Designing an antibody Fv against a yippee-like protein

The target, protein yippee-like from Pentapetalae: MAEFGGNPFYSCRNCLNPLAFQDDLLSKTFKAVSGDAYMFQYAMNIVLGRREEKKLMTGVYTIANIYCGKCGQELGWHYLRAHDPKQKYKEGNFILEKLKMIKEQY

The starting antibody Fv: VH: EVQLVQSGAEVKKPGESLKISCKGSGYTFTKSYIGWVRQMPGKGLEWMGLIYLEDGYTEYSPSFQGQVTISADKSITTAYLQWSSLKASDTAMYYCARDNGLLGFALDSWGQGTLVTVSS VL: DIVMTQTPLSSPVTLGQPASISCRSSQSLDSDDQGTYLSWLQQRPGQPPRLLIYEASNRASGVPDRFSGSGAGTDFTLKISRVEAEDVGVYYCMQALKSPDTFGGGTKVEIK

This is the structural model for those sequences.
Amino acid sequence: MAEFGGNPFYSCRNCLNPLAFQDDLLSKTFKAVSGDAYMFQYAMNIVLGRREEKKLMTGVYTIANIYCGKCGQELGWHYLRAHDPKQKYKEGNFILEKLKMIKEQY
Amino acid sequence: EVQLVQSGAEVKKPGESLKISCKGSGYTFTKSYIGWVRQMPGKGLEWMGLIYLEDGYTEYSPSFQGQVTISADKSITTAYLQWSSLKASDTAMYYCARDNGLLGFALDSWGQGTLVTVSS
Amino acid sequence: DIVMTQTPLSSPVTLGQPASISCRSSQSLDSDDQGTYLSWLQQRPGQPPRLLIYEASNRASGVPDRFSGSGAGTDFTLKISRVEAEDVGVYYCMQALKSPDTFGGGTKVEIK
């Protein structure tokens, strides 16, 4: 078992699979259809789906949906490309839906 | 912590060229934008444009398109604002600011300002 | 361009009393992916601007809790619960949803 060293982290609410450390959290102010979503620099123990185009008010993106690597729960999306140059800071980041996670202390 | 240090005050005559600088240090993210804001004496703030340091993408307010040039040297994390021919109406304080996408593009760190005075 | 209208233009306030500043945008600043693209800046006399509030209601680091932001859509408010001498200055709202970014005209807070 990898050591988490007292670093708070988020797990899949369905199966408790560890998904992301709090130290990799970039923002809590994103949105998904389900409600609030968090942006992380890294996510672990996940599976990425096929590339899809996603149209938002801020522009068109190429994304891959994120699934829990243990139970298959759809968790959010990974930004592969932002087609609006002003939105490029999102590229490479992971959106995890708040309702799909539980915060754990370690 | 992000710090933005601007070049010093300038006193110029109409028709002269000028390039002022904004050097950033201290990163919280791998990529950053720098915006430029004008404040004429006794007036409010005016957004002039921005630059993405990674690839040099620039965006200008229509009021400033063609009037100034925004550029950068990402190897030294420095953005520039330049005029090819200054006018007396360019007399103002010019600020650079970090444009933070993670905060909804709030301007979360500001340079100290560069006062440009253009007088005949 | 999104027009930002601030009221009042000047807010003389007795020390220790609250102040309230309104900002209205010509179109909604809400988004479907990232909060609300509205921020508040403070500019003390002789100083560069300082970020107070981002995404309508979030205090920036180091900003005292007497400052609070609220609102959504087209109507936004900055409140100072108890004005202190160092709060004198000009306050600006700013939108960043659509280019070009635009500022409100500013509200001068002063001690009367």

The site includes a helical stretch from P85 to K90, rich in lysine and met mainly by the heavy chain. The light chain meets a loop carrying T29, F30 and K31, and a strand-and-loop patch of L56, M57 and T58. Antibody residues carry the prefix H: or L: for heavy or light chain, target residues have none, and numbering is sequential along each chain. All structures and binding outcomes here come from computation rather than experiment. Each trial mutates the baseline, the best design so far.

1. L:A96, in CDR-L3, only grazes K86. Would the L:A96→S variant be predicted to bind less well than the baseline? No, about as well. Serine also just grazes K86, so its hydroxyl seems to add little here, and the baseline stays.

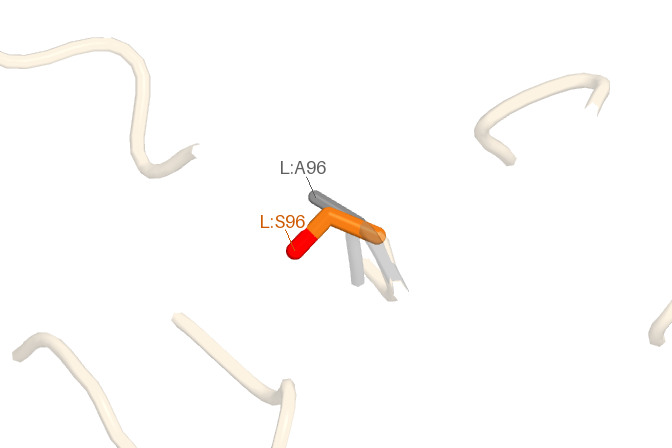
Close-up of L:A96→S, old side chain gray and new orange, with no target residue (blue where shown) near enough to draw. Here and below, any dashes link polar atoms that lie close in one sampled model; the text follows the consensus of the predictions, so the two can differ.

2. L:G35, in CDR-L1, makes a backbone-to-backbone hydrogen bond with T29. With L:G35→E, is modelled binding tightened or loosened? Tightened, by the look of it, and this becomes the baseline. Glutamate keeps the bond and also packs against T29, while L:S31 gains contact with M57 and L:Q34 loses its hydrogen bond to Y89. The gain may come from covering surface that glycine cannot reach.

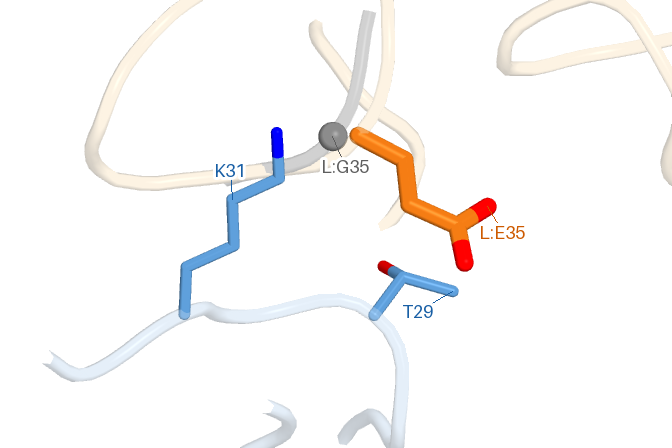
L:G35→E with target residues T29 and K31.

3. H:L107, in CDR-H3, has no lasting contact with the target. Is H:L107→F a good or bad idea for binding? A bad idea: predicted binding drops. Phenylalanine makes no lasting contact either, but L:S31 leaves M57 and L:Q34 regains its bond to Y89. The larger ring may act indirectly, by shifting the loops.

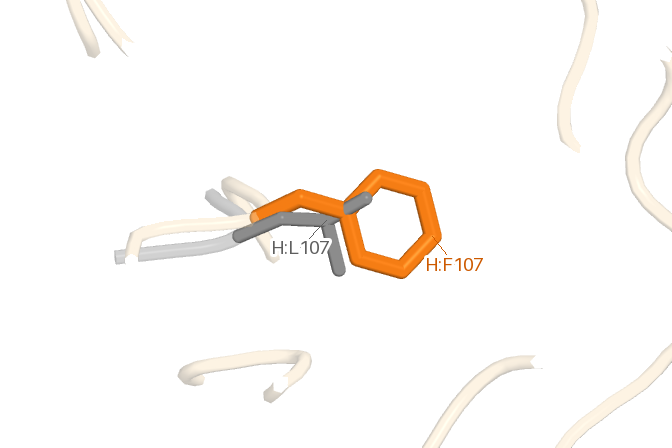
H:L107→F, with no target residue near enough to draw.

4. H:L50, in CDR-H2, brushes K86. Up, down or flat: where does H:L50→D send predicted binding? Down. Aspartate forms a salt bridge with K86, as does H:D99, and H:K31 bonds to the E91 backbone. However, L:D101 loses its own bridge to K86, H:Y33 its bond to the K88 backbone, and L:S31 its contact with M57. The added acid seems to compete for a lysine that already has a partner.

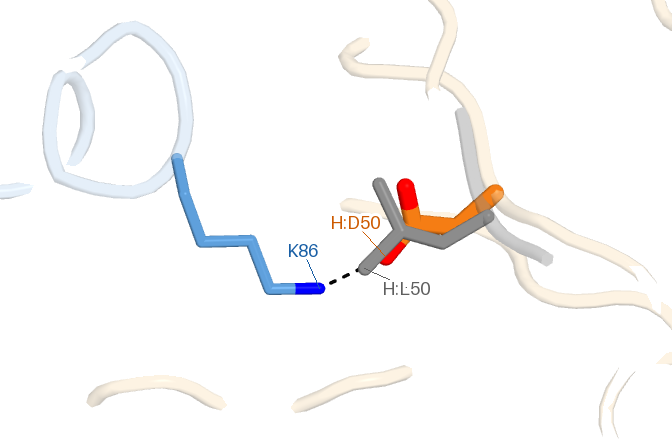
H:L50→D with target residue K86.

5. L:D30, in CDR-L1, has only marginal contact with M57. If you introduce L:D30→V, does predicted binding go down? Yes, it drops. Valine's contact is just as marginal, and L:S31 no longer rests against M57. Aspartate may help hold the loop in shape.

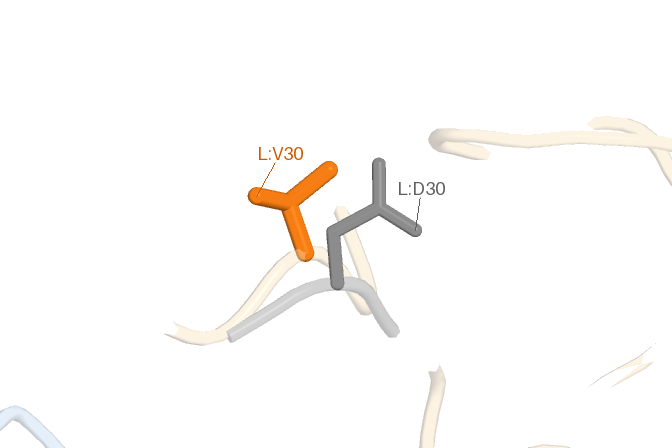
L:D30→V, with no target residue close enough to show.

6. H:F105, in CDR-H3, lies against K86 and Y89. Would the H:F105→V variant be expected to bind less well than the baseline? Yes, far less well. No reliable bound structure emerges, so there are no new contacts to read. Valine is probably too short to replace the ring's broad contact with the lysine chain and the tyrosine.

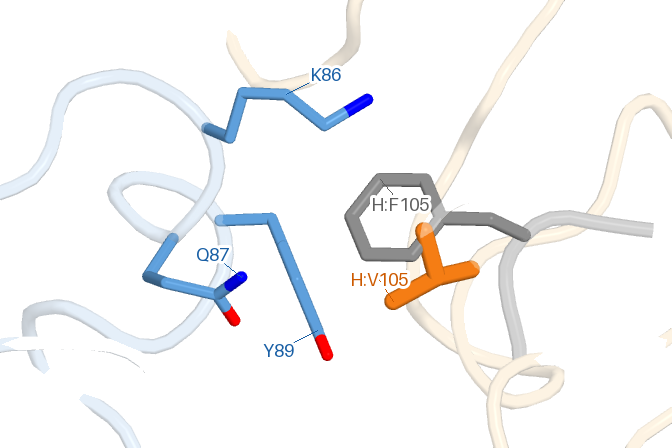
H:F105→V with target residues K86, Q87 and Y89.

7. H:G101, in CDR-H3, hydrogen-bonds to Y89 through its backbone. With H:G101→R, is computed binding tightened or loosened? Loosened greatly, and the antibody's placement becomes uncertain. Arginine may not fit where glycine approaches Y89, and it brings positive charge toward a lysine-rich helix.

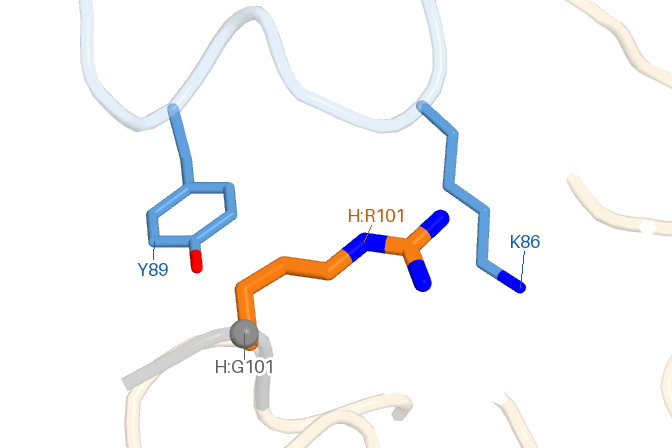
H:G101→R with target residues K86 and Y89.

8. H:D55, in CDR-H2, forms a salt bridge with K88. Is H:D55→S a good or bad idea? A bad one, as predicted affinity falls. Serine, short and uncharged, keeps no steady hold on the target, and L:S31 loses contact with M57. The missing charge pair is the likely cost.

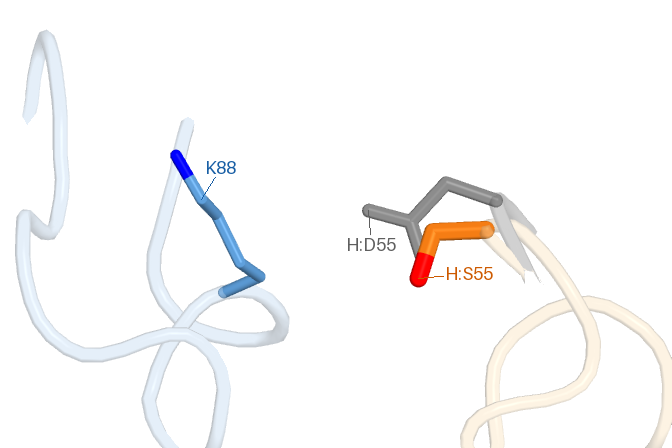
H:D55→S with target residue K88.

9. H:D55 pairs with K88, and L:E55, in CDR-L2, touches and hydrogen-bonds to T29. L:D33, in CDR-L1, forms a salt bridge with K90, bonds to T58 and the K31 backbone, and lies against L56 and T58. Does H:D55→I/L:D33→L/L:E55→D leave predicted binding up, down or flat? Far down, with no dependable model of the complex. Replacing two salt-bridging acids with hydrocarbon is a plausible cause, though no single mutation can be blamed.

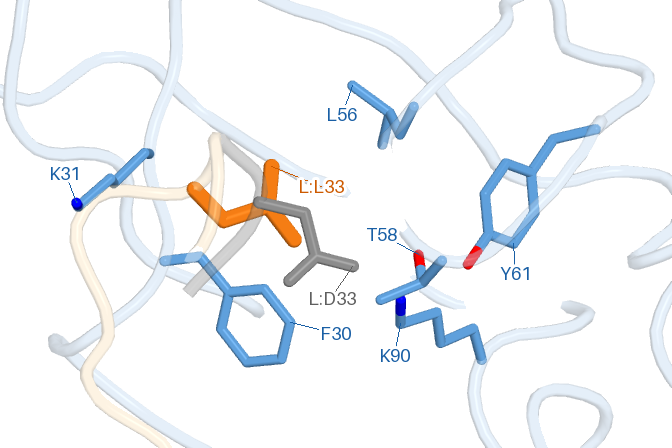
L:D33→L, laid onto the baseline's pose, with target residues F30, K31, L56, T58, Y61 and K90.

10. L:D32, in CDR-L1, sits against L56 and M57 and bonds to the M57 backbone. If you introduce L:D32→E, does modelled binding go down? Yes, it drops. Glutamate keeps those contacts, L:Y37 meets T58, L:L97 meets M57, and L:Q34 bonds to Y89. Yet L:S31 loses its packing with M57, and L:D33 with T58. The longer side chain may unsettle a closely fitted loop.

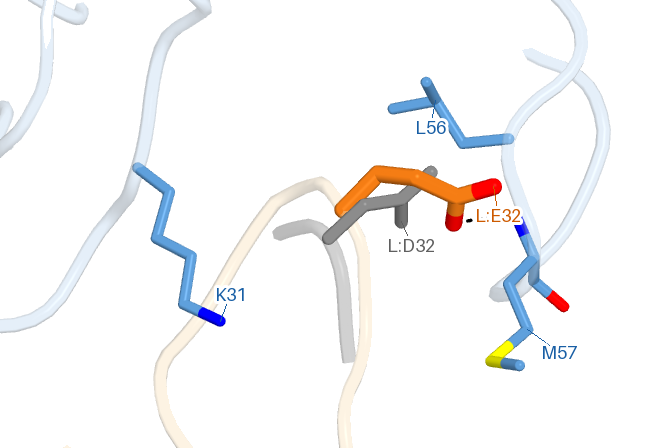
L:D32→E with target residues K31, L56 and M57.

11. The baseline still has L:D32 against L56 and M57. Would the L:D32→Y variant be predicted to bind less well? Yes, much less well, and no trustworthy bound arrangement appears. Taken with the glutamate result, this suggests that the position suits a short side chain able to bond to the M57 backbone.

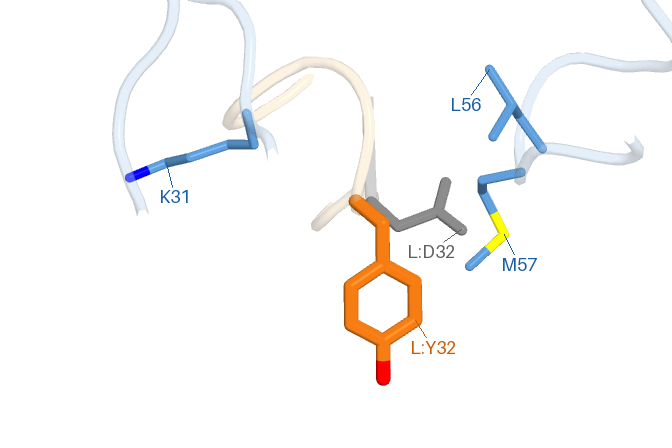
L:D32→Y with target residues K31, L56 and M57.

12. L:A96 still grazes K86, in a baseline that now carries L:E35. With L:A96→S, is predicted binding tightened or loosened? Tightened, it appears, and the mutation is kept. Serine itself hardly reaches K86, but H:Y57 gains packing with K86, and H:L102 with S27, while H:Y52 and H:Y33 lose contacts with K88. The effect is probably indirect and, given the neutral result in trial 1, may depend on L:E35.

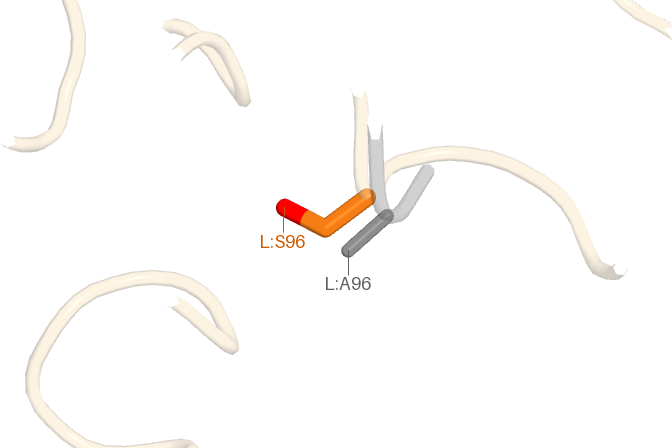
L:A96→S, with no target residue near enough to draw.

13. H:L107 has no steady target contact in the new baseline either. Is H:L107→F a good or bad idea here? Bad again: computed binding drops. The ring gains no steady contact, and although H:Y52 returns to K88, H:Y57 loses its packing with K86, and L:Q34 with T29. Extra bulk here again seems to disturb other loops.

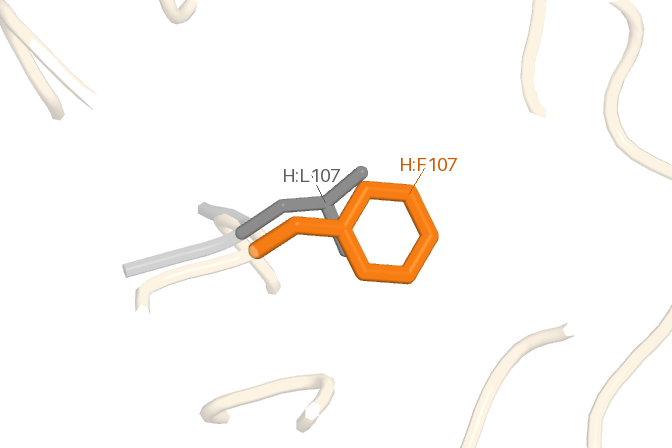
H:L107→F, with no target residue close enough to show.

14. H:E54, in CDR-H2, and H:L107 lack steady target contacts, while L:Y37, in CDR-L1, skims T58. Up, down or flat: how does H:E54→L/H:L107→F/L:Y37→F affect predicted binding? Sharply down. Of the new residues, only L:F37 settles against the target, at T58. H:Y33 bonds to the P85 backbone and H:F105 reaches Q87, but H:L102 loses its hold on S27, and H:Y57 on K86. H:L107→F is a suspect because it hurts alone, though this trial cannot apportion the loss.

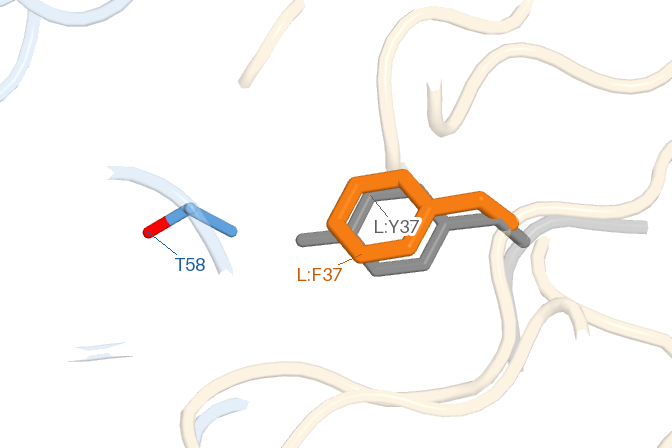
L:Y37→F with target residue T58.

15. H:K31, in CDR-H1, lightly touches Y89 and E91. If you introduce H:K31→M, does expected binding go down? Yes, it drops. Methionine packs against Y89 and H:Y33 bonds to the P85 backbone, but L:Q34 loses its packing with T29. A positive charge near E91 may be worth more than the added hydrophobic contact.

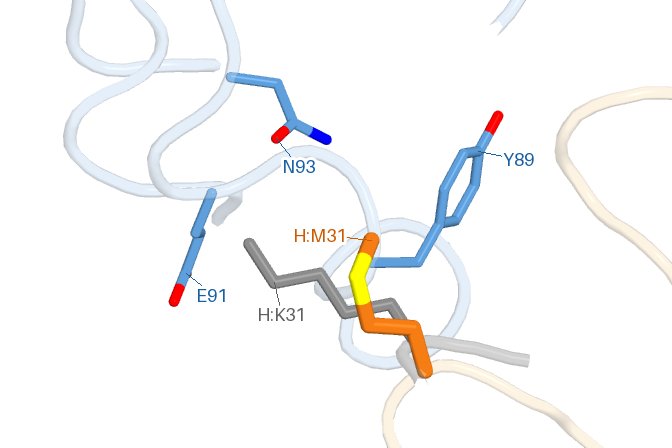
H:K31→M with target residues Y89, E91 and N93.

16. H:Y33, in CDR-H1, lies against K86 and Y89 and bonds to the K86 backbone. L:D33 engages K31, L56, T58 and K90, and L:D101, in CDR-L3, forms a salt bridge with K86. Would H:Y33→W/L:D33→N/L:D101→S be predicted to bind less well than the baseline? Yes, far less well, and its position on the target cannot be settled. Neutralizing two lysine partners and enlarging a closely packed ring could each contribute.

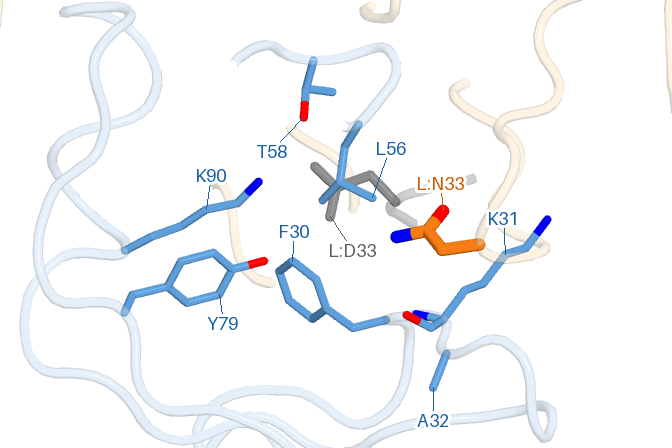
L:D33→N, laid onto the baseline's pose, with target residues F30, K31, A32, L56, T58, Y79 and K90.

17. H:E54 has no lasting target contact, L:Y37 skims T58, and L:E55 touches and hydrogen-bonds to T29. With H:E54→L/L:Y37→F/L:E55→L, is modelled binding tightened or loosened? Tightened, by the look of it, and all three mutations are kept. H:L54 still lacks steady contact, L:F37 only skims T58, and L:L55 rests against T29 without the hydrogen bond. Leucine may suit the threonine's methyl group, but the contacts do not explain the gain, and no one mutation can take the credit.

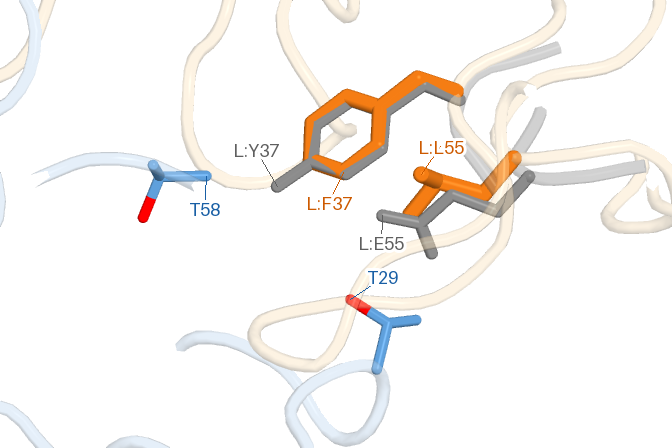
L:E55→L/L:Y37→F with target residues T29 and T58.

The best design overall comes from trial 17 and carries H:E54→L/L:G35→E/L:Y37→F/L:E55→L/L:A96→S. It is predicted to bind far better than the start, with a confidently modelled interface.

Its sequence: VH: EVQLVQSGAEVKKPGESLKISCKGSGYTFTKSYIGWVRQMPGKGLEWMGLIYLLDGYTEYSPSFQGQVTISADKSITTAYLQWSSLKASDTAMYYCARDNGLLGFALDSWGQGTLVTVSS VL: DIVMTQTPLSSPVTLGQPASISCRSSQSLDSDDQETFLSWLQQRPGQPPRLLIYLASNRASGVPDRFSGSGAGTDFTLKISRVEAEDVGVYYCMQSLKSPDTFGGGTKVEIK

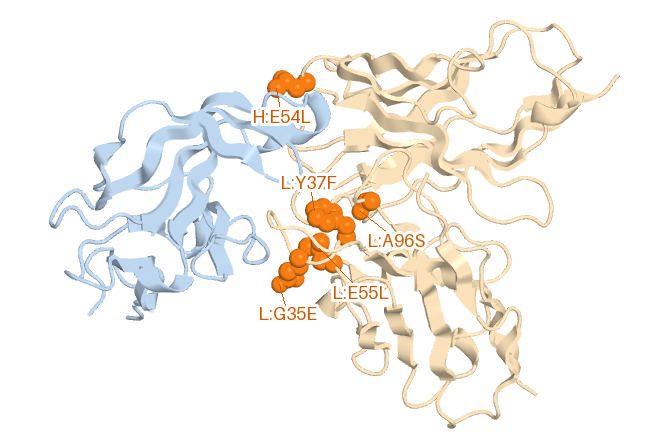
The whole final complex, target pale blue and antibody pale orange, with side chains that differ from the start as orange spheres.

Against this target, the predictions favor an acidic partner for each helical lysine: L:D101 for K86, H:D55 for K88 and L:D33 for K90. Only H:D55 is tested alone. They also favor aromatic rings along the helix, with H:Y33 and H:F105 against K86 and Y89, and H:Y57 against P85 and K86. Nearby, they favor tiny H:G101 beside Y89, hydrophobic H:L102 against L26 and Y89, and H:K31, which bonds to the E91 backbone in the final design.

Across the rest of the site, the predictions favor short aspartates at L:D32 and L:D33 against the patch from L56 to T58, with L:Q34, L:E35 and L:L55 gathered around T29. L:S96 helps in a design that has L:E35, while H:L54, L:F37 and L:L55 are supported only as a set.

The predictions disfavor more bulk at H:G101, H:L107 or L:D32, a smaller side chain at H:F105, hydrophobic replacements for L:D30 or H:K31, and an extra acid at H:L50. A new contact is best weighed against the contacts it displaces.